Student: The target is the tail terminator: MSSTFTAGMAFKKALFEAIKAIMAEIADTENVLVAPGMPGSFQPDEIIAVTALEVQQDFATMGNLRTREETLTVTVVFSCLIGGDETQELPAQERAFELLGRVERHVRMVDTTLGGVVRQCLLTGVQTDGQTPEEYLQAGRGVDVTATFTAQNRVRG

The starting nanobody is: QVQLVESGGGLVQAGGSLRLSCAASGFTGDILIMAWYRQAPGKEREWVAAIRAKNDYTRYADSVKGRFTISRDNAKNTVYLQMNSLKPEDTAVYYCNVNEEISVNYMGEYWGQGTQVTVSA

Backbone model:
Amino acid sequence: MSSTFTAGMAFKKALFEAIKAIMAEIADTENVLVAPGMPGSFQPDEIIAVTALEVQQDFATMGNLRTREETLTVTVVFSCLIGGDETQELPAQERAFELLGRVERHVRMVDTTLGGVVRQCLLTGVQTDGQTPEEYLQAGRGVDVTATFTAQNRVRG
Amino acid sequence: QVQLVESGGGLVQAGGSLRLSCAASGFTGDILIMAWYRQAPGKEREWVAAIRAKNDYTRYADSVKGRFTISRDNAKNTVYLQMNSLKPEDTAVYYCNVNEEISVNYMGEYWGQGTQVTVSA
Repeated sequence: MSSTFTAGMAFKKALFEAIKAIMAEIADTENVLVAPGMPGSFQPDEIIAVTALEVQQDFATMGNLRTREETLTVTVVFSCLIGGDETQELPAQERAFELLGRVERHVRMVDTTLGGVVRQCLLTGVQTDGQTPEEYLQAGRGVDVTATFTAQNRVRG
Repeated sequence: QVQLVESGGGLVQAGGSLRLSCAASGFTGDILIMAWYRQAPGKEREWVAAIRAKNDYTRYADSVKGRFTISRDNAKNTVYLQMNSLKPEDTAVYYCNVNEEISVNYMGEYWGQGTQVTVSA
């Protein structure tokens, strides 16, 4: 794929399209909403939001053939809301981790370069609050699971 | 400019029906979700129903399941809410809500001005 001063946007786009394809592969996940952000207002659903991009370049490689190493980080939020009371808290969290696991397995086992856009993409962080946000409580139980996918790339020229 | 225009509200007796419409225009991206919310006097706005533009997948609040049906015109950016078996507790201002994917980096969210639904005993 063509490269500019960074592969950051290409990485985010490739990961976004990969997640859409992964969710569409089977009936169990075909209705998961994959979007560039969380909807602005509360909507009980299964949502994967591909959000923030961070680009960091390392000048330490500059003196050798004008190359730069870059670390690209994309934040992906897995939000699954299940109707019911507090007994649904654990199942909702488990569903979010299940969806994350499908994406993680794909990038690790199937296409770690995302079609050659980056040299390597890996899950590098997972965070969750462990509680359903207050605005969701009337509709059910679910926590946001925030995942960090990090890619390495080399920029020349 | 994005515009959402609701219509179809009014006064109806308990047990009756109404059909709300929301015509959406002016989008630069792809519509993801069209939804209805409602707000009764002195209460917080609450979600009622949503439909996915891609495949017409629908979701409903428990309080309206079996009574309300959300749908959309396949060729138009118009969403409907068919409200049957109306109860006095359904009395509220009903708002149309749309979320669009503008780009890989941005979503837009838009609201209509609302349409009053009043259900009398």

All structures and binding effects here are computed, with nothing measured in an assay.

What does R52K do? The binder's Arg52 salt-bridges the target's Asp45, hydrogen-bonds to its Asn31 backbone and touches its Leu33.

Tutor: It is predicted to be tolerated, with no clear gain, so Arg52 stays. Lysine loses the target's Leu33 but keeps both polar links, which probably matter more.

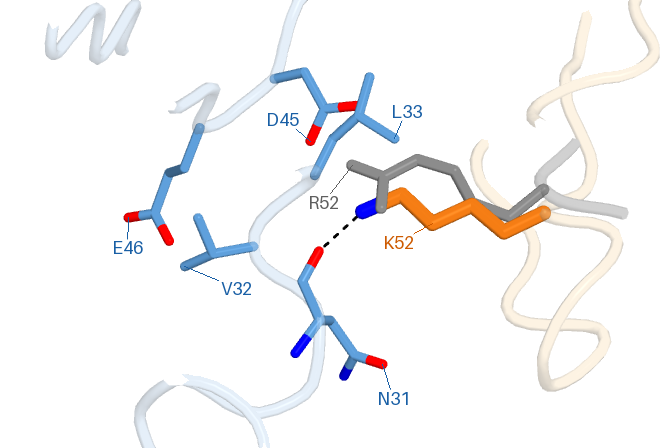
R52K, old side chain gray and new orange, with the target's Asn31, Leu33 and Asp45 in blue. The close-ups each come from a single predicted structure, whose polar contacts are dashed; the text counts only contacts that most of the models share.

Student: And M107L? The binder's Met107 lies against the target's Pro36 and Gly37.

Tutor: Predicted affinity falls. Leucine adds the target's Pro39, but the binder's Val104 loses a backbone hydrogen bond and its Ile33 loses a contact, which may outweigh that gain.

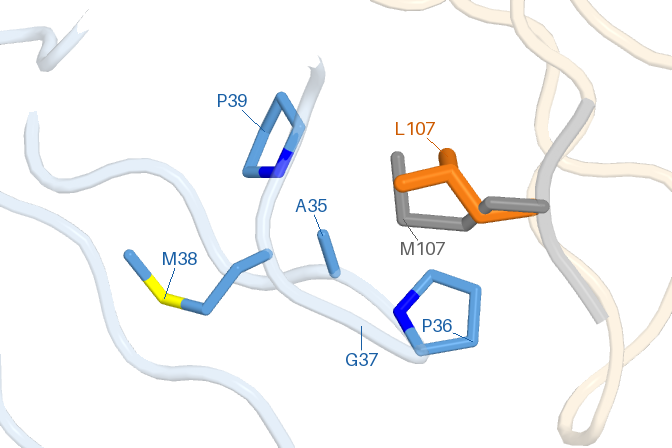
M107L beside the target's Pro36, Gly37 and Pro39.

Student: What about R59L with V104L? The binder's Arg59 bonds to the target's Asp45 and Pro44 backbone, while Val104 meets the target's Lys12 and Phe16.

Tutor: This mutant is predicted to bind worse. Leu104 reaches the target's Met9 and Lys13 too, but Leu59 merely touches Asp45. Losing arginine's salt bridge and hydrogen bond is a plausible cause, though neither mutation is isolated.

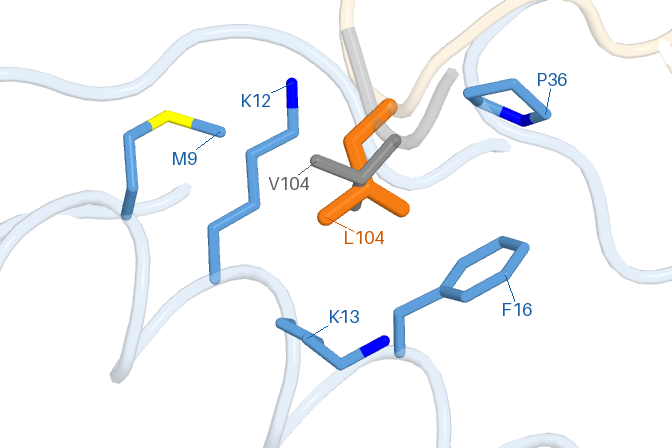
V104L among the target's Met9, Lys12, Lys13 and Phe16.

Student: How does L32E fare? The binder's Leu32 only grazes the target's Ala35 and Pro36.

Tutor: It is predicted to weaken binding. Glutamate rests on the target's Leu33, a nonpolar neighbour that probably suits a charge poorly. The binder's Glu101 also loses its salt bridge to the target's Lys20.

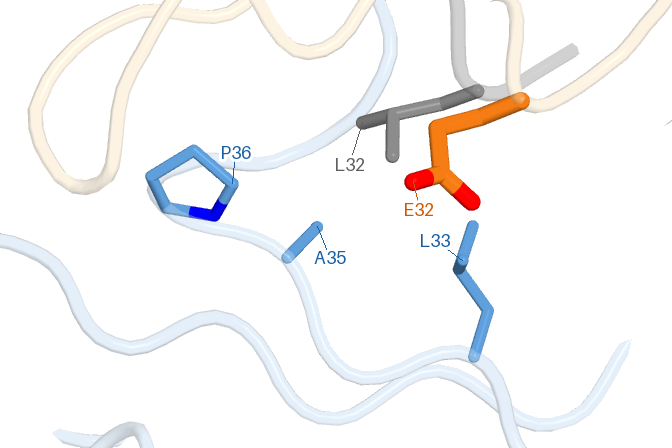
L32E near the target's Leu33, Ala35 and Pro36.

Student: Suppose I33L accompanies M107L? The binder's Ile33 contacts the target's Leu33 and Gln43, and Met107 the target's Pro36 and Gly37.

Tutor: Predicted affinity rises, making this the running best. Leu107 spans the target's Pro36 to Pro39. The new leucine at 33 makes little contact, but the binder's Leu32 settles onto the target's Leu33 and Ala35. Since M107L alone is unfavorable, I33L appears to make the difference, perhaps by letting its neighbours fit better.

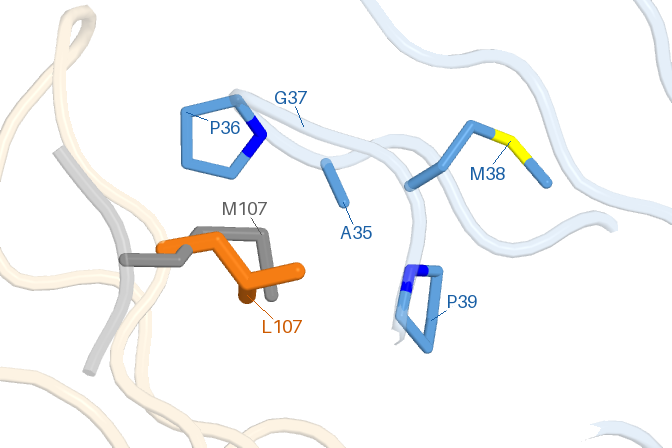
M107L along the target's Pro36, Gly37, Met38 and Pro39.

Student: From there, what does N105L do? The binder's Asn105 touches the target's Met9 and hydrogen-bonds to its Lys12.

Tutor: Predicted affinity falls sharply. Leucine touches both but cannot make that bond, and hydrogen bonds to the target's Ser41 and Gln43 disappear elsewhere. A polar side chain seems preferable here.

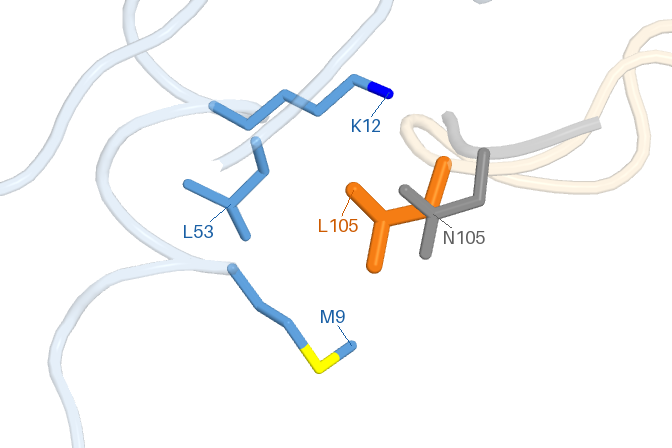
N105L beside the target's Met9 and Lys12.

Student: And V104G with L107Y? The binder's Val104 sits against the target's Lys12 and Phe16, and Leu107 covers the target's Pro36 to Pro39.

Tutor: The pair is predicted to be very damaging. No reliable bound arrangement emerges, so the new contacts are unknown. Glycine may remove useful packing, or tyrosine may crowd the target's loop.

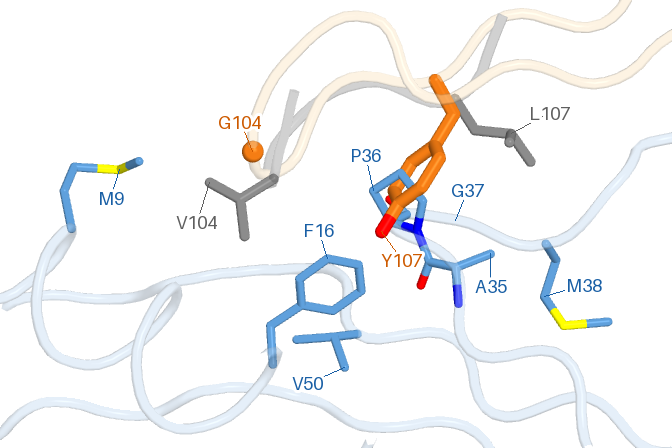
V104G and L107Y laid onto the earlier design's pose, near the target's Met9, Phe16 and Pro36.

Student: What of R52M with N99E? The binder's Arg52 still engages the target's Asn31, Leu33 and Asp45, and Asn99 touches the target's Pro39.

Tutor: Binding is predicted to weaken greatly, and the binder cannot be placed with confidence. Methionine cannot form a salt bridge, and glutamate would bring charge beside a nonpolar proline. Either could be responsible.

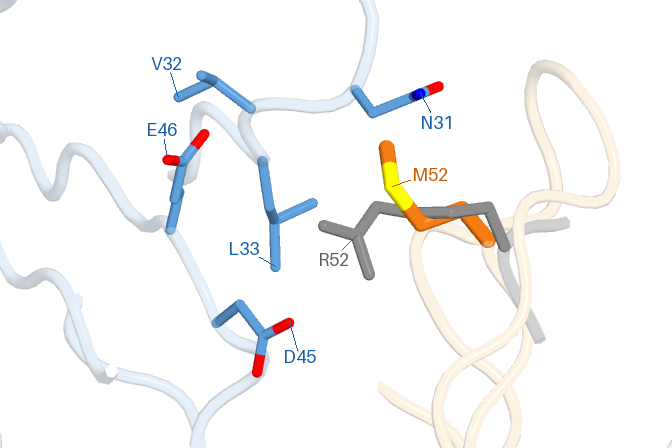
R52M near the target's Asn31, Leu33 and Asp45.

Student: What if R52Y alone replaces that same arginine?

Tutor: The mutant is predicted to bind far worse. Tyrosine touches the target's Leu33 and hydrogen-bonds to its Asp45, but the salt bridge and the Asn31 bond are gone. Given that lysine is tolerated, positive charge looks important.

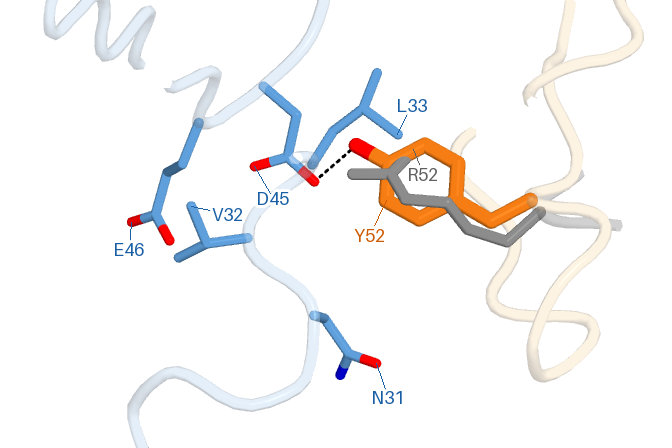
R52Y beside the target's Asn31, Leu33 and Asp45.

Student: How about V104F? The binder's valine contacts the target's Lys12 and Phe16, with a backbone hydrogen bond to that lysine.

Tutor: It is predicted to strengthen binding and joins the running best. The backbone bond goes, but the ring covers the target's Met9, Lys12, Lys13 and Phe16. Lysines have long nonpolar stems, so this helical patch probably rewards a broad hydrophobic side chain.

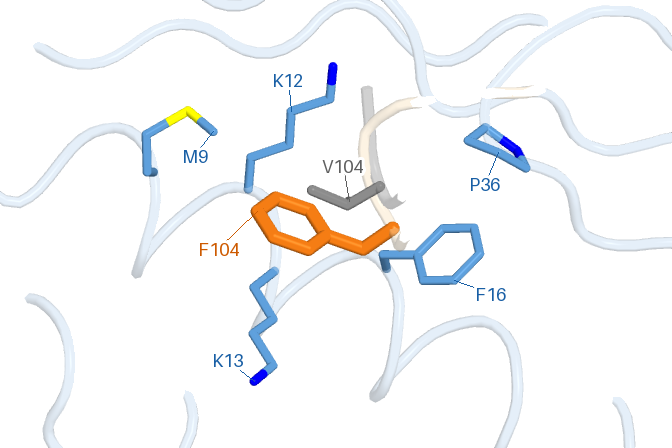
V104F against the target's Met9, Lys12, Lys13 and Phe16.

Student: Then F104L with E109T? The binder's Phe104 covers that patch, while its Glu109 now just brushes the target's Gly40 and Ser41.

Tutor: Predicted affinity falls steeply. Thr109 hydrogen-bonds to the target's Gly40 backbone, but Leu104 misses the target's Met9. Reduced coverage of the helix may contribute, though the two effects cannot be separated.

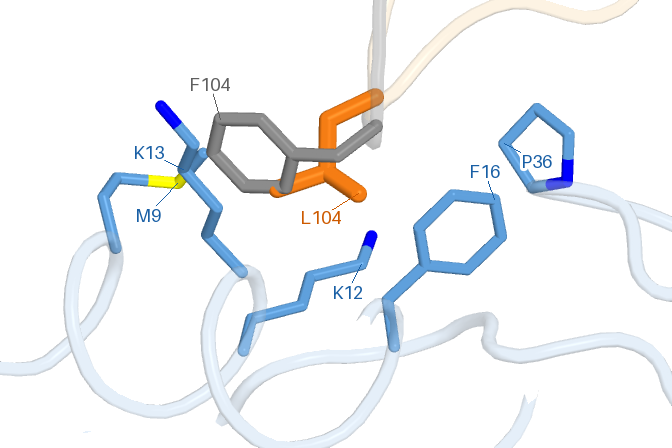
F104L near the target's Met9, Lys12, Lys13 and Phe16.

Student: What happens with L107F, where the binder's leucine lies along the target's Pro36 to Pro39?

Tutor: It is predicted to be severely damaging, leaving no trustworthy pose. Together with the earlier mutant carrying tyrosine here, this suggests that an aromatic ring is too bulky for that loop.

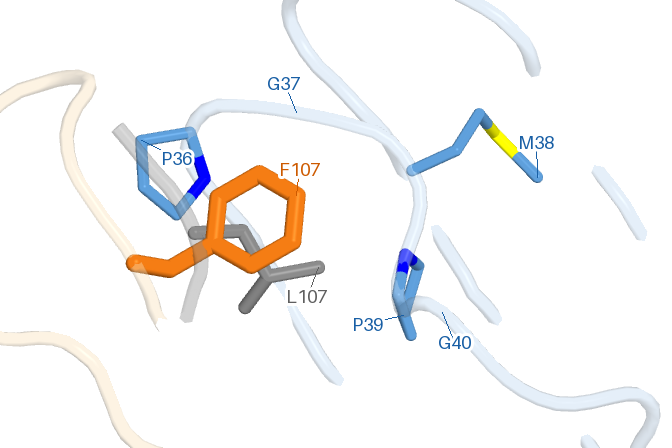
L107F beside the target's Pro36, Gly37, Met38 and Pro39.

Student: And L32T with R59K? The binder's Leu32 rests on the target's Leu33 and Ala35, and Arg59 bonds to the target's Gln43, Pro44 backbone and Asp45.

Tutor: This mutant is predicted to bind much worse, and its placement is uncertain. Threonine offers less nonpolar surface, while lysine keeps the charge but may not reproduce arginine's spread of hydrogen bonds. Either might explain it.

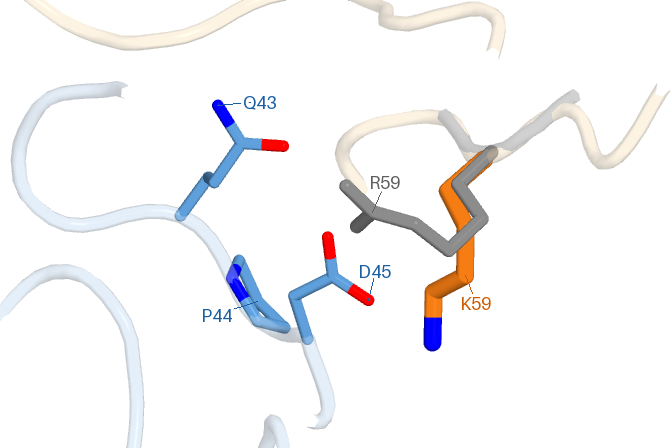
R59K laid onto the earlier design's pose, with the target's Gln43, Pro44 and Asp45.

Student: What about Y57W with E101T? The binder's Tyr57 touches the target's Asn31. Glu101 meets the target's Phe16 and Pro36 and pairs with its Lys20, though close to its Glu17.

Tutor: Predicted affinity falls a long way. Trp57 adds the target's Phe42 and Pro44, but Thr101 keeps only Pro36. The lost salt bridge and packing may outweigh any relief from charge repulsion, although tryptophan could also disturb the fit.

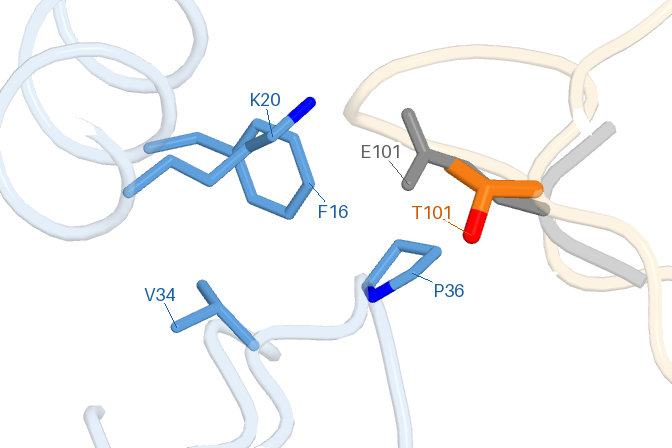
E101T near the target's Phe16, Lys20 and Pro36.

Student: How do N99L and Y106F fare? The binder's Asn99 contacts the target's Pro39, and Tyr106 hardly reaches the target's Pro36.

Tutor: Together they are predicted to be advantageous, and both enter the running best. Their own contacts are unchanged, though leucine may suit proline's nonpolar ring better. Elsewhere, the binder's Tyr37 regains a hydrogen bond to the target's Phe42 backbone. Neither mutation can be credited alone.

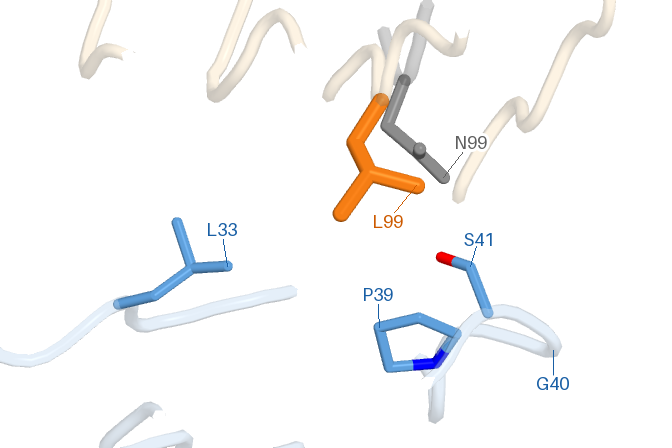
N99L beside the target's Pro39, Gly40 and Ser41.

Student: And L32F with R59N? The binder's Leu32 still meets the target's Leu33 and Ala35, and Arg59 holds the target's Pro44 backbone and Asp45.

Tutor: They are predicted to weaken binding drastically, with no dependable complex to inspect. Asparagine is short and uncharged, so it cannot supply the salt bridge, and phenylalanine might be too large.

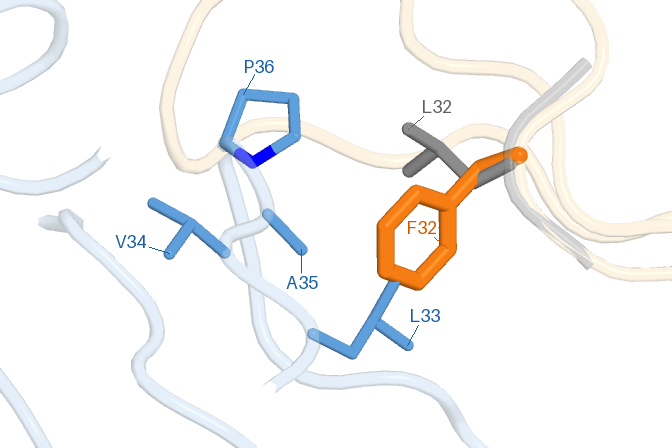
L32F laid onto the earlier design's pose, near the target's Leu33 and Ala35.

Student: What about N55K with F106L? The binder's Asn55 hydrogen-bonds to the target's Asn31, and Phe106 skims the target's Pro36.

Tutor: Predicted affinity is essentially unchanged, so the running best stands. Lys55 bonds to the target's Glu30 backbone instead, and Leu106 remains peripheral, suggesting some freedom at both positions.

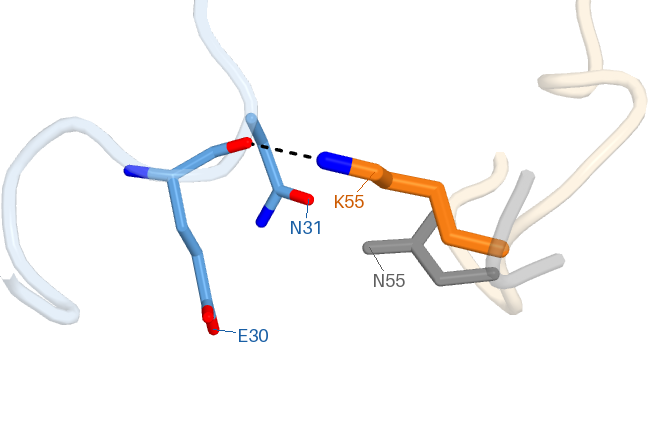
N55K beside the target's Glu30 and Asn31.

Student: Which design is best overall?

Tutor: The one carrying I33L, N99L, V104F, Y106F and M107L. It is predicted to bind far better than the start, with a confidently modelled interface.

Its sequence is: QVQLVESGGGLVQAGGSLRLSCAASGFTGDILLMAWYRQAPGKEREWVAAIRAKNDYTRYADSVKGRFTISRDNAKNTVYLQMNSLKPEDTAVYYCNVLEEISFNFLGEYWGQGTQVTVSA

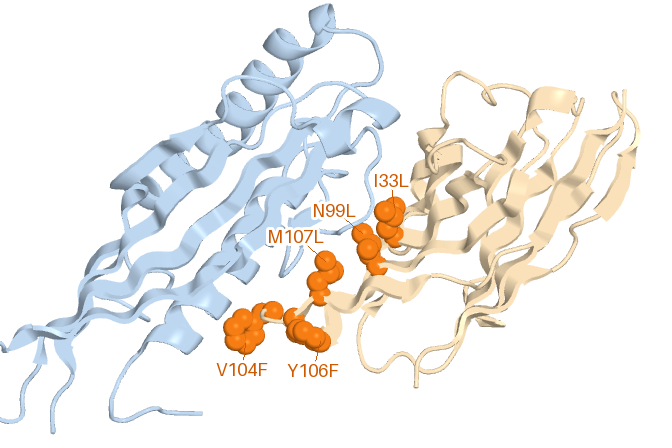
The final complex, target pale blue and binder pale orange, with side chains that differ from the start as orange spheres.

Student: So what does this target want from a binder?

Tutor: The predictions favor well-fitted nonpolar side chains supported by salt bridges. On the binder, that means phenylalanine at 104 against the target's helix, leucine at 32 against the target's Leu33 and Ala35, and leucines at 99 and 107 along the target's Pro36 to Pro39 loop. Context matters: M107L gains only alongside I33L, and N99L is seen only with Y106F.

They also favor a positive charge at binder position 52 and arginine at 59, both facing the target's Asp45, with glutamate at 101 for the target's Lys20 and asparagine at 105 for its Lys12. The evidence for 59 and 101 comes from paired mutations. The binder's framework aromatics Tyr37, Trp47 and Trp111, never varied, line the target's Ser41 to Pro44.

The predictions argue against removing those polar partners, putting negative charge at binder position 32, shrinking 104 or placing an aromatic ring at 107.